The target was a (2Fe-2S) ferredoxin from Pseudomonadota.

Target sequence: MGNLHVTMTDIDGVKHEFPDVEEGVSLMELGRSRGVAGIMGDCGGGCACATCHVYVAADWWNEVGEPDDVEFAMLDMVADVMKDTSRLGCQIKMNGNLDGLEVTVAPASGY

Starting binder sequence: NNFEKRRSAKTIEKLIEIFERVPYSKAMLRVFERAIYELYRRVYLNVKNGKERERLYRLLDRLLDIVLRKQ

Modelled complex:
Amino acid sequence: MGNLHVTMTDIDGVKHEFPDVEEGVSLMELGRSRGVAGIMGDCGGGCACATCHVYVAADWWNEVGEPDDVEFAMLDMVADVMKDTSRLGCQIKMNGNLDGLEVTVAPASGY
Amino acid sequence: NNFEKRRSAKTIEKLIEIFERVPYSKAMLRVFERAIYELYRRVYLNVKNGKERERLYRLLDRLLDIVLRKQ
């Protein structure tokens, strides 16, 4: 437990490799606690907020899966930066199937 | 197509539920306000059925009201 690997590339292009992520930690919690630029994530984890928006690496999309209706609704509020690989980091919780996950922090909405 | 338009109304209903509950920052509320104005424009341009368009406008009115109240 606590040995899951995730790579997050932040809004400045800096690659963060985390080899010690515990199961159940969301990408929002990880990015916030580890100081990943572009992850602010102040919505408490029960709601999608645009400040934890990430792009999932294409090779990982099938493992991560598609957003549900609530998450999609929130992503539509930042449609100017939304991509087919967009997810909200608060909705992605690390587990063994995601060991090695790669994501890129999305830019802030220009609205 | 009418099915996709109904799903859009359901999406706005979900946003209303979220925006009532979550204490967003004023900066995020301003982002959401601008995004809602864009949603009005998208409905005007893309939803031709008058009944469905009116329904979507009423939902957007509710959503905008929440965002403005919380600022």

Every structure and outcome described here came from prediction, and none from measurement.

## Candidate 1

In the V22->A, Y24->A and R34->N variant of the binder, predicted binding was about as strong as in the parent sequence, here the starting design, which was retained. Loop residue 24 lost its hydrogen bond to the backbone of target A48 and its contact with target C49, while A22 only grazed A48. On helix 2, N34 stayed against target Y111 and added a hydrogen bond to its backbone. That bond, with new contacts from binder I18 and F32 to target A48 and C49, may have offset the loss.

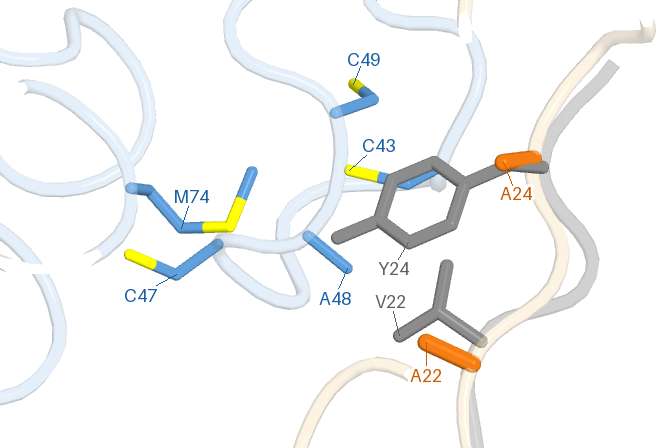
Y24->A and V22->A near target C43, A48 and C49, with old side chains in gray, new ones in orange and target residues in blue. Each close-up shows one of several predicted models, with close polar atoms joined by dashes; a bond that most other predictions lack is treated as absent in the text.

## Candidate 2

Modelled binding strength for the L15->E, I18->V and F32->D variant was far lower than for the parent sequence. L15 and I18 on helix 1 and F32 on helix 2 had together covered target V70, A73, M74 and M77, a nonpolar helical face. The variant could not be placed reliably, plausibly because burying two carboxylates there would strip them of water without offering polar partners.

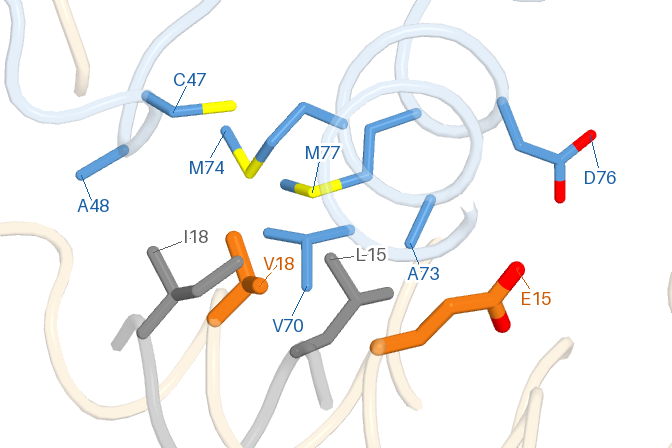
L15->E and I18->V beside target V70, A73, M74 and M77.

## Candidate 3

Against the parent sequence, R21->I, F32->R and E38->K lost heavily on predicted binding, and no dependable binding mode emerged. Binder R21 had made no lasting contact and E38 had only brushed target Y111, whereas F32 had rested on target M74 and M77. A charge against those methionines seemed the likeliest cause, although it was not tested alone.

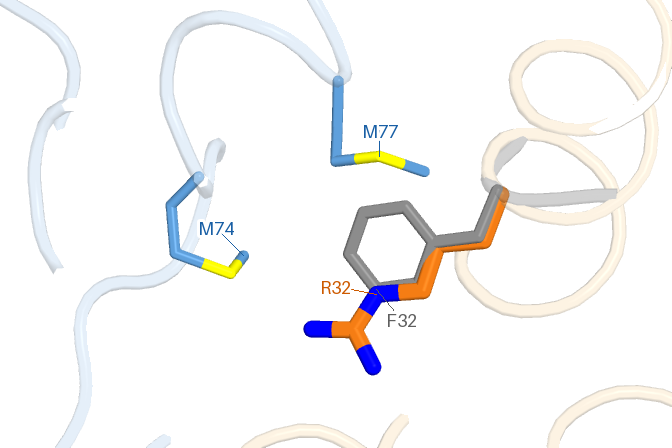
F32->R, overlaid on the parent sequence's pose, with target M74 and M77.

## Candidate 4

The binder was modified through L15->F, V31->Y and F32->Y, and its computed affinity fell sharply. L15 and F32 had both leaned on target M77, while V31 had skimmed target S109 and Y111. The new contacts were uncertain, but all three mutations added bulk, which may have overcrowded a closely fitted surface.

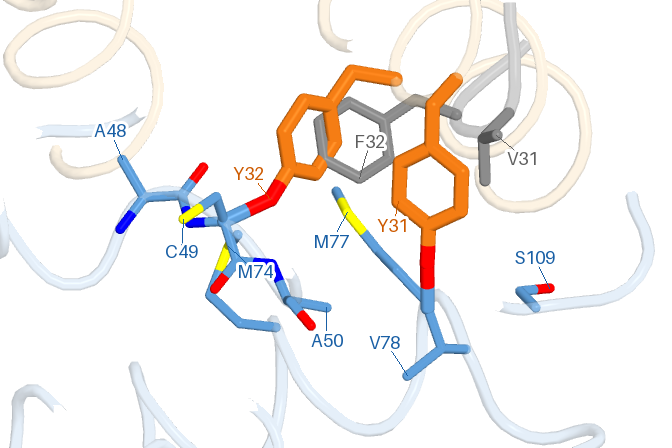
F32->Y and V31->Y with target C49, M74, M77 and S109.

## Candidate 5

For this binder, K14->N, I18->V and V31->E were predicted to hinder binding severely, leaving its position on the target unresolved. I18 had lain against target V70 and M74, while K14 had lightly touched target V70, and V31 the target's C-terminal tail. Shorter side chains on helix 1 may have uncovered the nonpolar face, and the added glutamate may have suited this acidic target poorly.

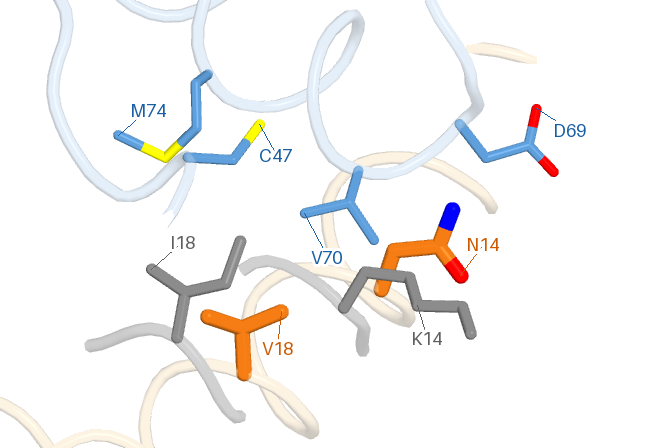
I18->V and K14->N near target D69, V70 and M74.

## Candidate 6

In the L15->F, F19->W and A35->Y variant, the modelled association with the target was weaker than in the parent sequence. All three original side chains had converged on target M77, two from helix 1 and one from helix 2. No trustworthy complex was obtained, but three larger aromatic groups probably left too little room for that methionine.

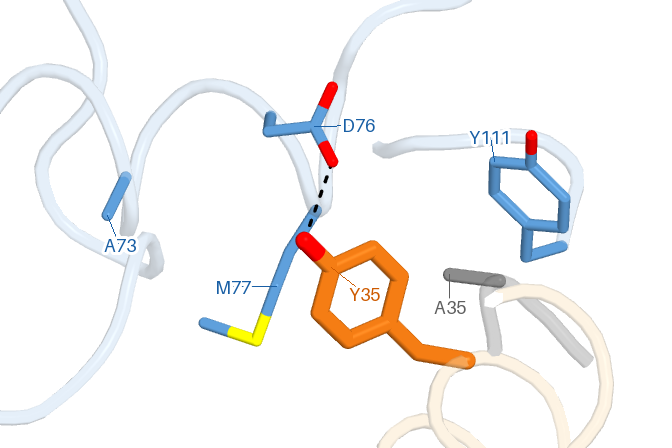
A35->Y among target A73, D76, M77 and Y111.

## Candidate 7

Predicted binding strength for the I18->N, M28->T and A35->V variant was much lower than for the parent sequence, and its placement was unreliable. Asparagine put a polar amide where I18 had met target V70 and M74, and valine added branching where A35 had fitted against target M77 and Y111. Either could have been costly. Binder M28 had made only glancing contact with target A50 and T51.

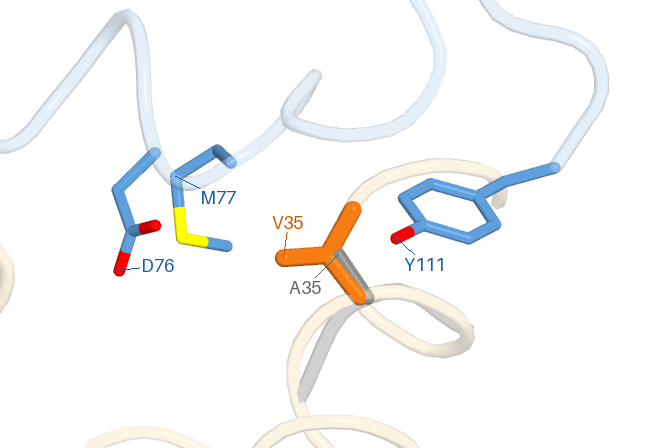
A35->V, superimposed on the parent sequence's pose, with target D76, M77 and Y111.

## Candidate 8

Against the parent sequence, L15->P, R21->D and E38->K were expected to lose on binding by a wide margin. Of the three original residues, only L15 had been firmly engaged, with target A73 and M77. The variant had no convincing placement. Proline cannot donate a backbone hydrogen bond, so it may have disrupted helix 1 as well as removing the leucine's packing.

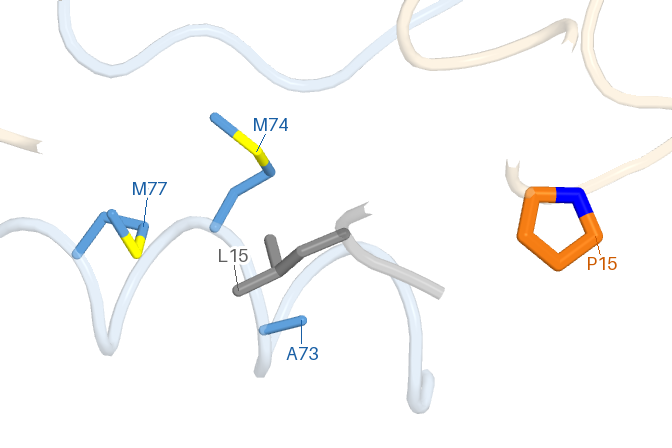
L15->P, laid over the parent sequence's pose, with target A73, M74 and M77.

## Candidate 9

The binder was modified through E38->D alone, and its predicted affinity rose markedly. Where the glutamate on helix 2 had hardly met target Y111, aspartate settled against it and formed a hydrogen bond. The charge was unchanged, so the shorter, less flexible side chain probably positioned its carboxylate better. Binder I18 also gained target A48, while T11 lost target A73. This candidate became the parent sequence.

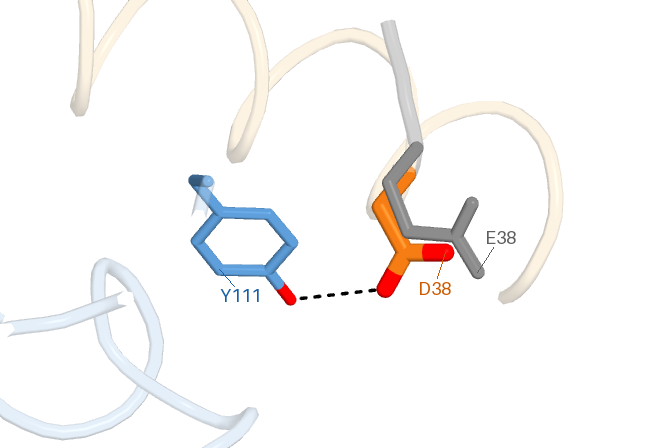
E38->D next to target Y111.

## Candidate 10

For this binder, T11->V, R34->P and E54->R hindered computed binding. V11 on helix 1 kept target D69 and added V70, and position 54 on helix 3 stayed out of contact. P34, however, lost the arginine's hold on target Y111, and binder I18 and Y24 both let go of target A48. Distortion of helix 2 by proline could have accounted for losses so far apart.

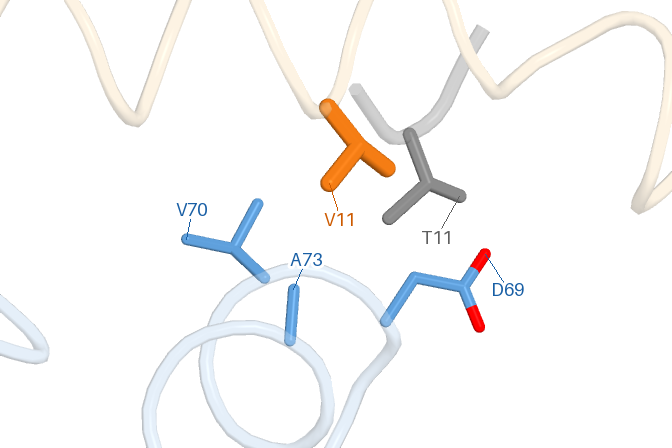
T11->V beside target D69, V70 and A73.

## Candidate 11

In the R7->E, F19->Y and F32->I variant, predicted binding was far weaker than in the parent sequence. R7, in the N-terminal loop, had lain on target F72 and formed a salt bridge with target D76, which glutamate would tend to repel. The other mutations altered both rings covering target M74 and M77, adding a hydroxyl to one and removing the other. The bound geometry was uncertain, and these possible causes could not be separated.

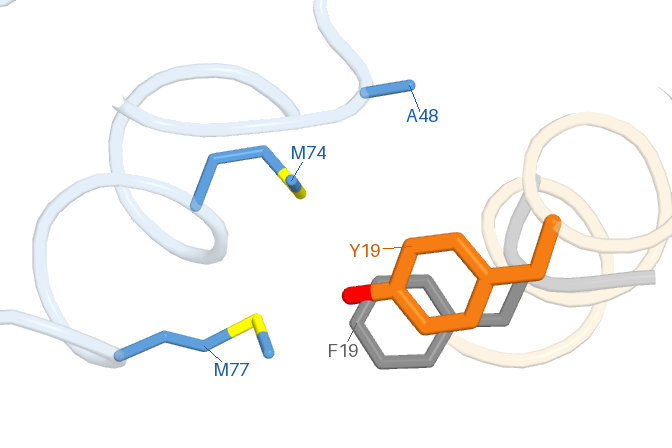
F19->Y with target A48, M74 and M77.

## Candidate 12

Computed binding strength for the N1->S, V31->I and D38->E variant was lower than for the parent sequence. Position 1 remained free and I31 met target Y111 as valine had, but E38 lost the hydrogen bond and close packing with that tyrosine. New contacts from binder F3 and T11 to target F72 and A73 did not compensate. The result agreed with the preference for aspartate in candidate 9.

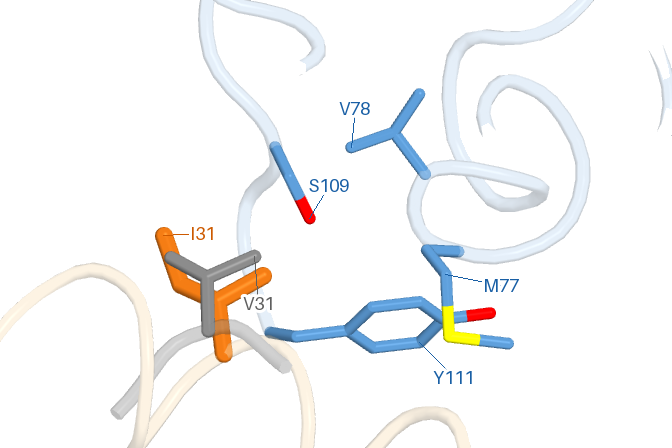
V31->I near target M77, V78, S109 and Y111.

## Candidate 13

Against the parent sequence, R34->P by itself lost on modelled binding. This time the proline still reached target Y111, but binder V31, a turn away, no longer did. Proline probably disturbed the stretch of helix 2 that held the target's tail, which also made it a plausible contributor to the loss in candidate 10.

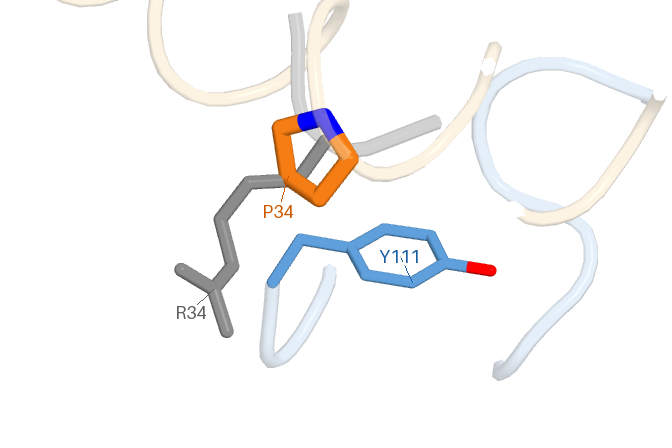
R34->P beside target Y111.

## Candidate 14

The binder was modified through R7->I, T11->V and Y24->F, and its expected affinity rose. I7 gave up the salt bridge to target D76 and lay on target F72 and A73, while V11 stayed on target D69. F24, lacking a hydroxyl, lost the hydrogen bond to target A48 but remained against A48 and C49 and reached target M74.

Binder V31 gained target S109, whereas A35 and D38 lost target Y111, including the aspartate's hydrogen bond. Better nonpolar packing apparently outweighed the lost polar interactions, though no single mutation could be credited. All three were carried into the new parent sequence.

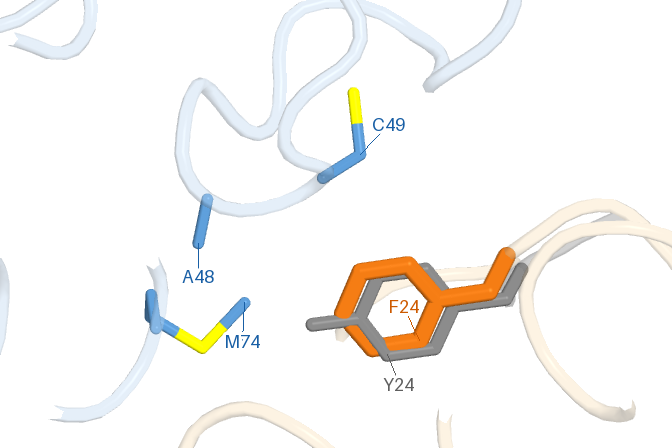
Y24->F with target A48, C49 and M74.

## Candidate 15

For this binder, E54->R was roughly neutral for predicted binding and was not kept. Neither side chain engaged the target from helix 3, which probably explained why even a charge reversal mattered so little.

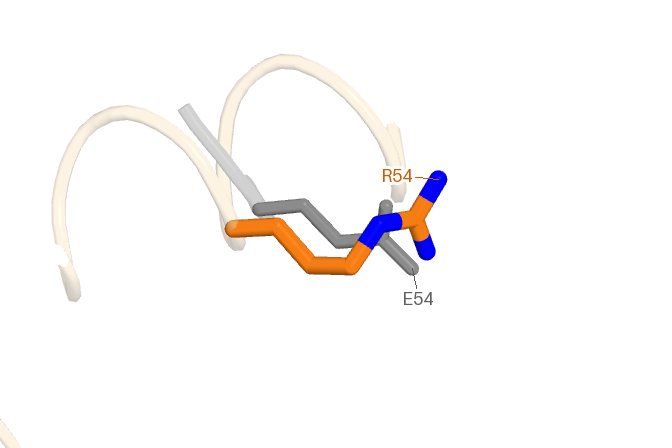
E54->R, with no target residue near enough to be drawn.

## Candidate 16

In the K14->R, L56->R and Y57->L variant, modelled binding was stronger than in the parent sequence, and all three mutations were carried forward. R14 rested on target V70 as lysine had, and positions 56 and 57 on helix 3 made no lasting contact before or after. Binder I7 gained target D76 and V11 gained target V70, while F24 lost target M74. The binder may have shifted subtly, but the contacts did not clearly explain the gain.

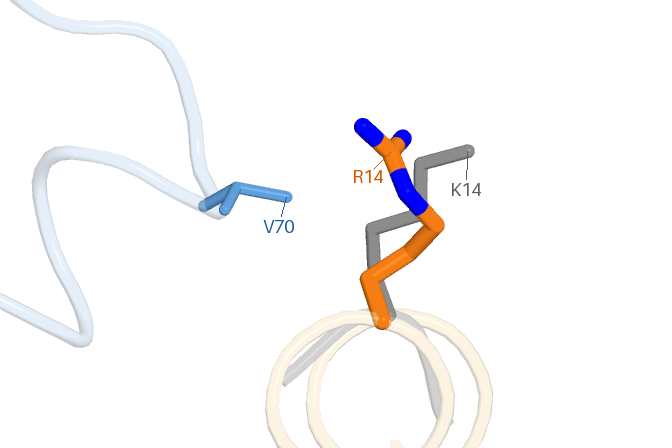
K14->R next to target V70.

## Candidate 17

Predicted binding strength for the R6->W variant was lower than for the parent sequence. From the N-terminal loop, R6 had formed a hydrogen bond to the backbone of target P67 and a salt bridge with target D69, while lying against target F72. Tryptophan kept only the F72 contact. Binder I7 also lost target F72 and D76, and V11 lost target V70, suggesting that the arginine's polar bonds had anchored the whole segment.

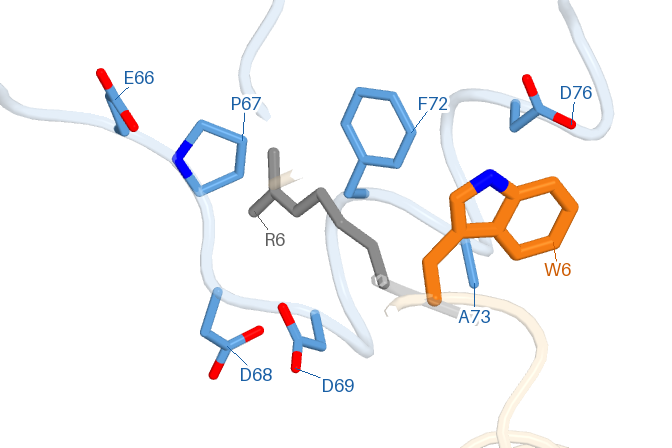
R6->W near target P67, D69, F72 and D76.

## Candidate 18

Against the parent sequence, N1->L, R6->Y and R14->Q lost substantially on computed binding. L1 settled on target F72, and Q14 kept target V70. Y6 touched target D69 and F72 without the arginine's salt bridge or backbone hydrogen bond, and binder I7 came away from target F72, A73 and D76. Losing R6 again seemed to loosen the loop, although the other mutations may have deepened the loss.

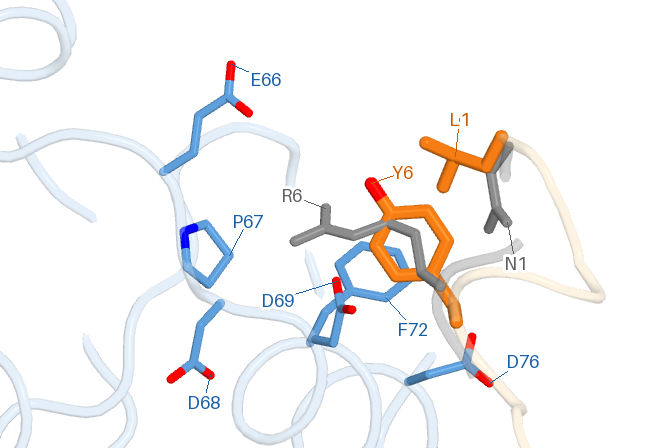
R6->Y and N1->L near target P67, D69, F72 and D76.

## The best design and what the target favored

Candidate 16 was the best design, with far stronger predicted binding than the start. It carried R7->I, T11->V, K14->R, Y24->F, E38->D, L56->R and Y57->L.

Final binder sequence: NNFEKRISAKVIERLIEIFERVPFSKAMLRVFERAIYDLYRRVYLNVKNGKERERRLRLLDRLLDIVLRKQ

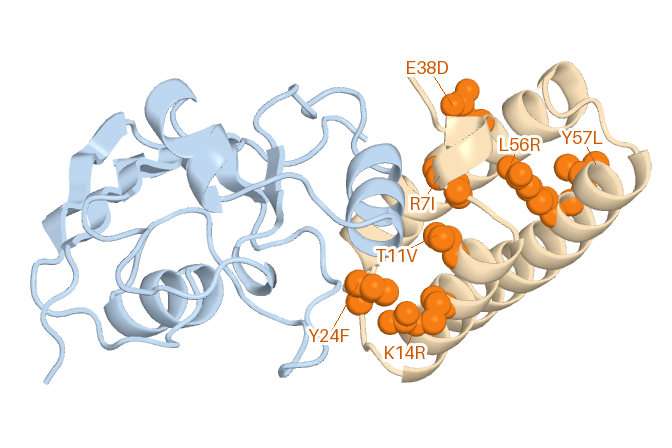
The final complex, with the target in pale blue, the binder in pale orange and side chains that differ from the start as orange spheres.

The predictions favored a closely fitted nonpolar core over target A73, M74 and M77, formed by binder L15, F19, F32 and a small A35. Beside it, hydrophobic I18, V22, F24 and M28 met target A48, C43, C49 and T51, respectively. Candidates that put charge, polarity or extra bulk into the core all fared worse, though each carried several mutations.

At one edge, the predictions favored arginine at binder position 6, bonded to target P67 and D69, followed by nonpolar I7 and V11 along the target helix. Binder R14 rested on target V70, and R42, never varied, paired with target D76. At the other edge, binder V31 and R34 held target Y111. Aspartate was preferred to glutamate at position 38, although its hydrogen bond did not persist in the final design. The changes to avoid, on these predictions, were aromatic replacements for R6, proline in either contacting helix, and charged or oversized side chains against the target's M74 and M77.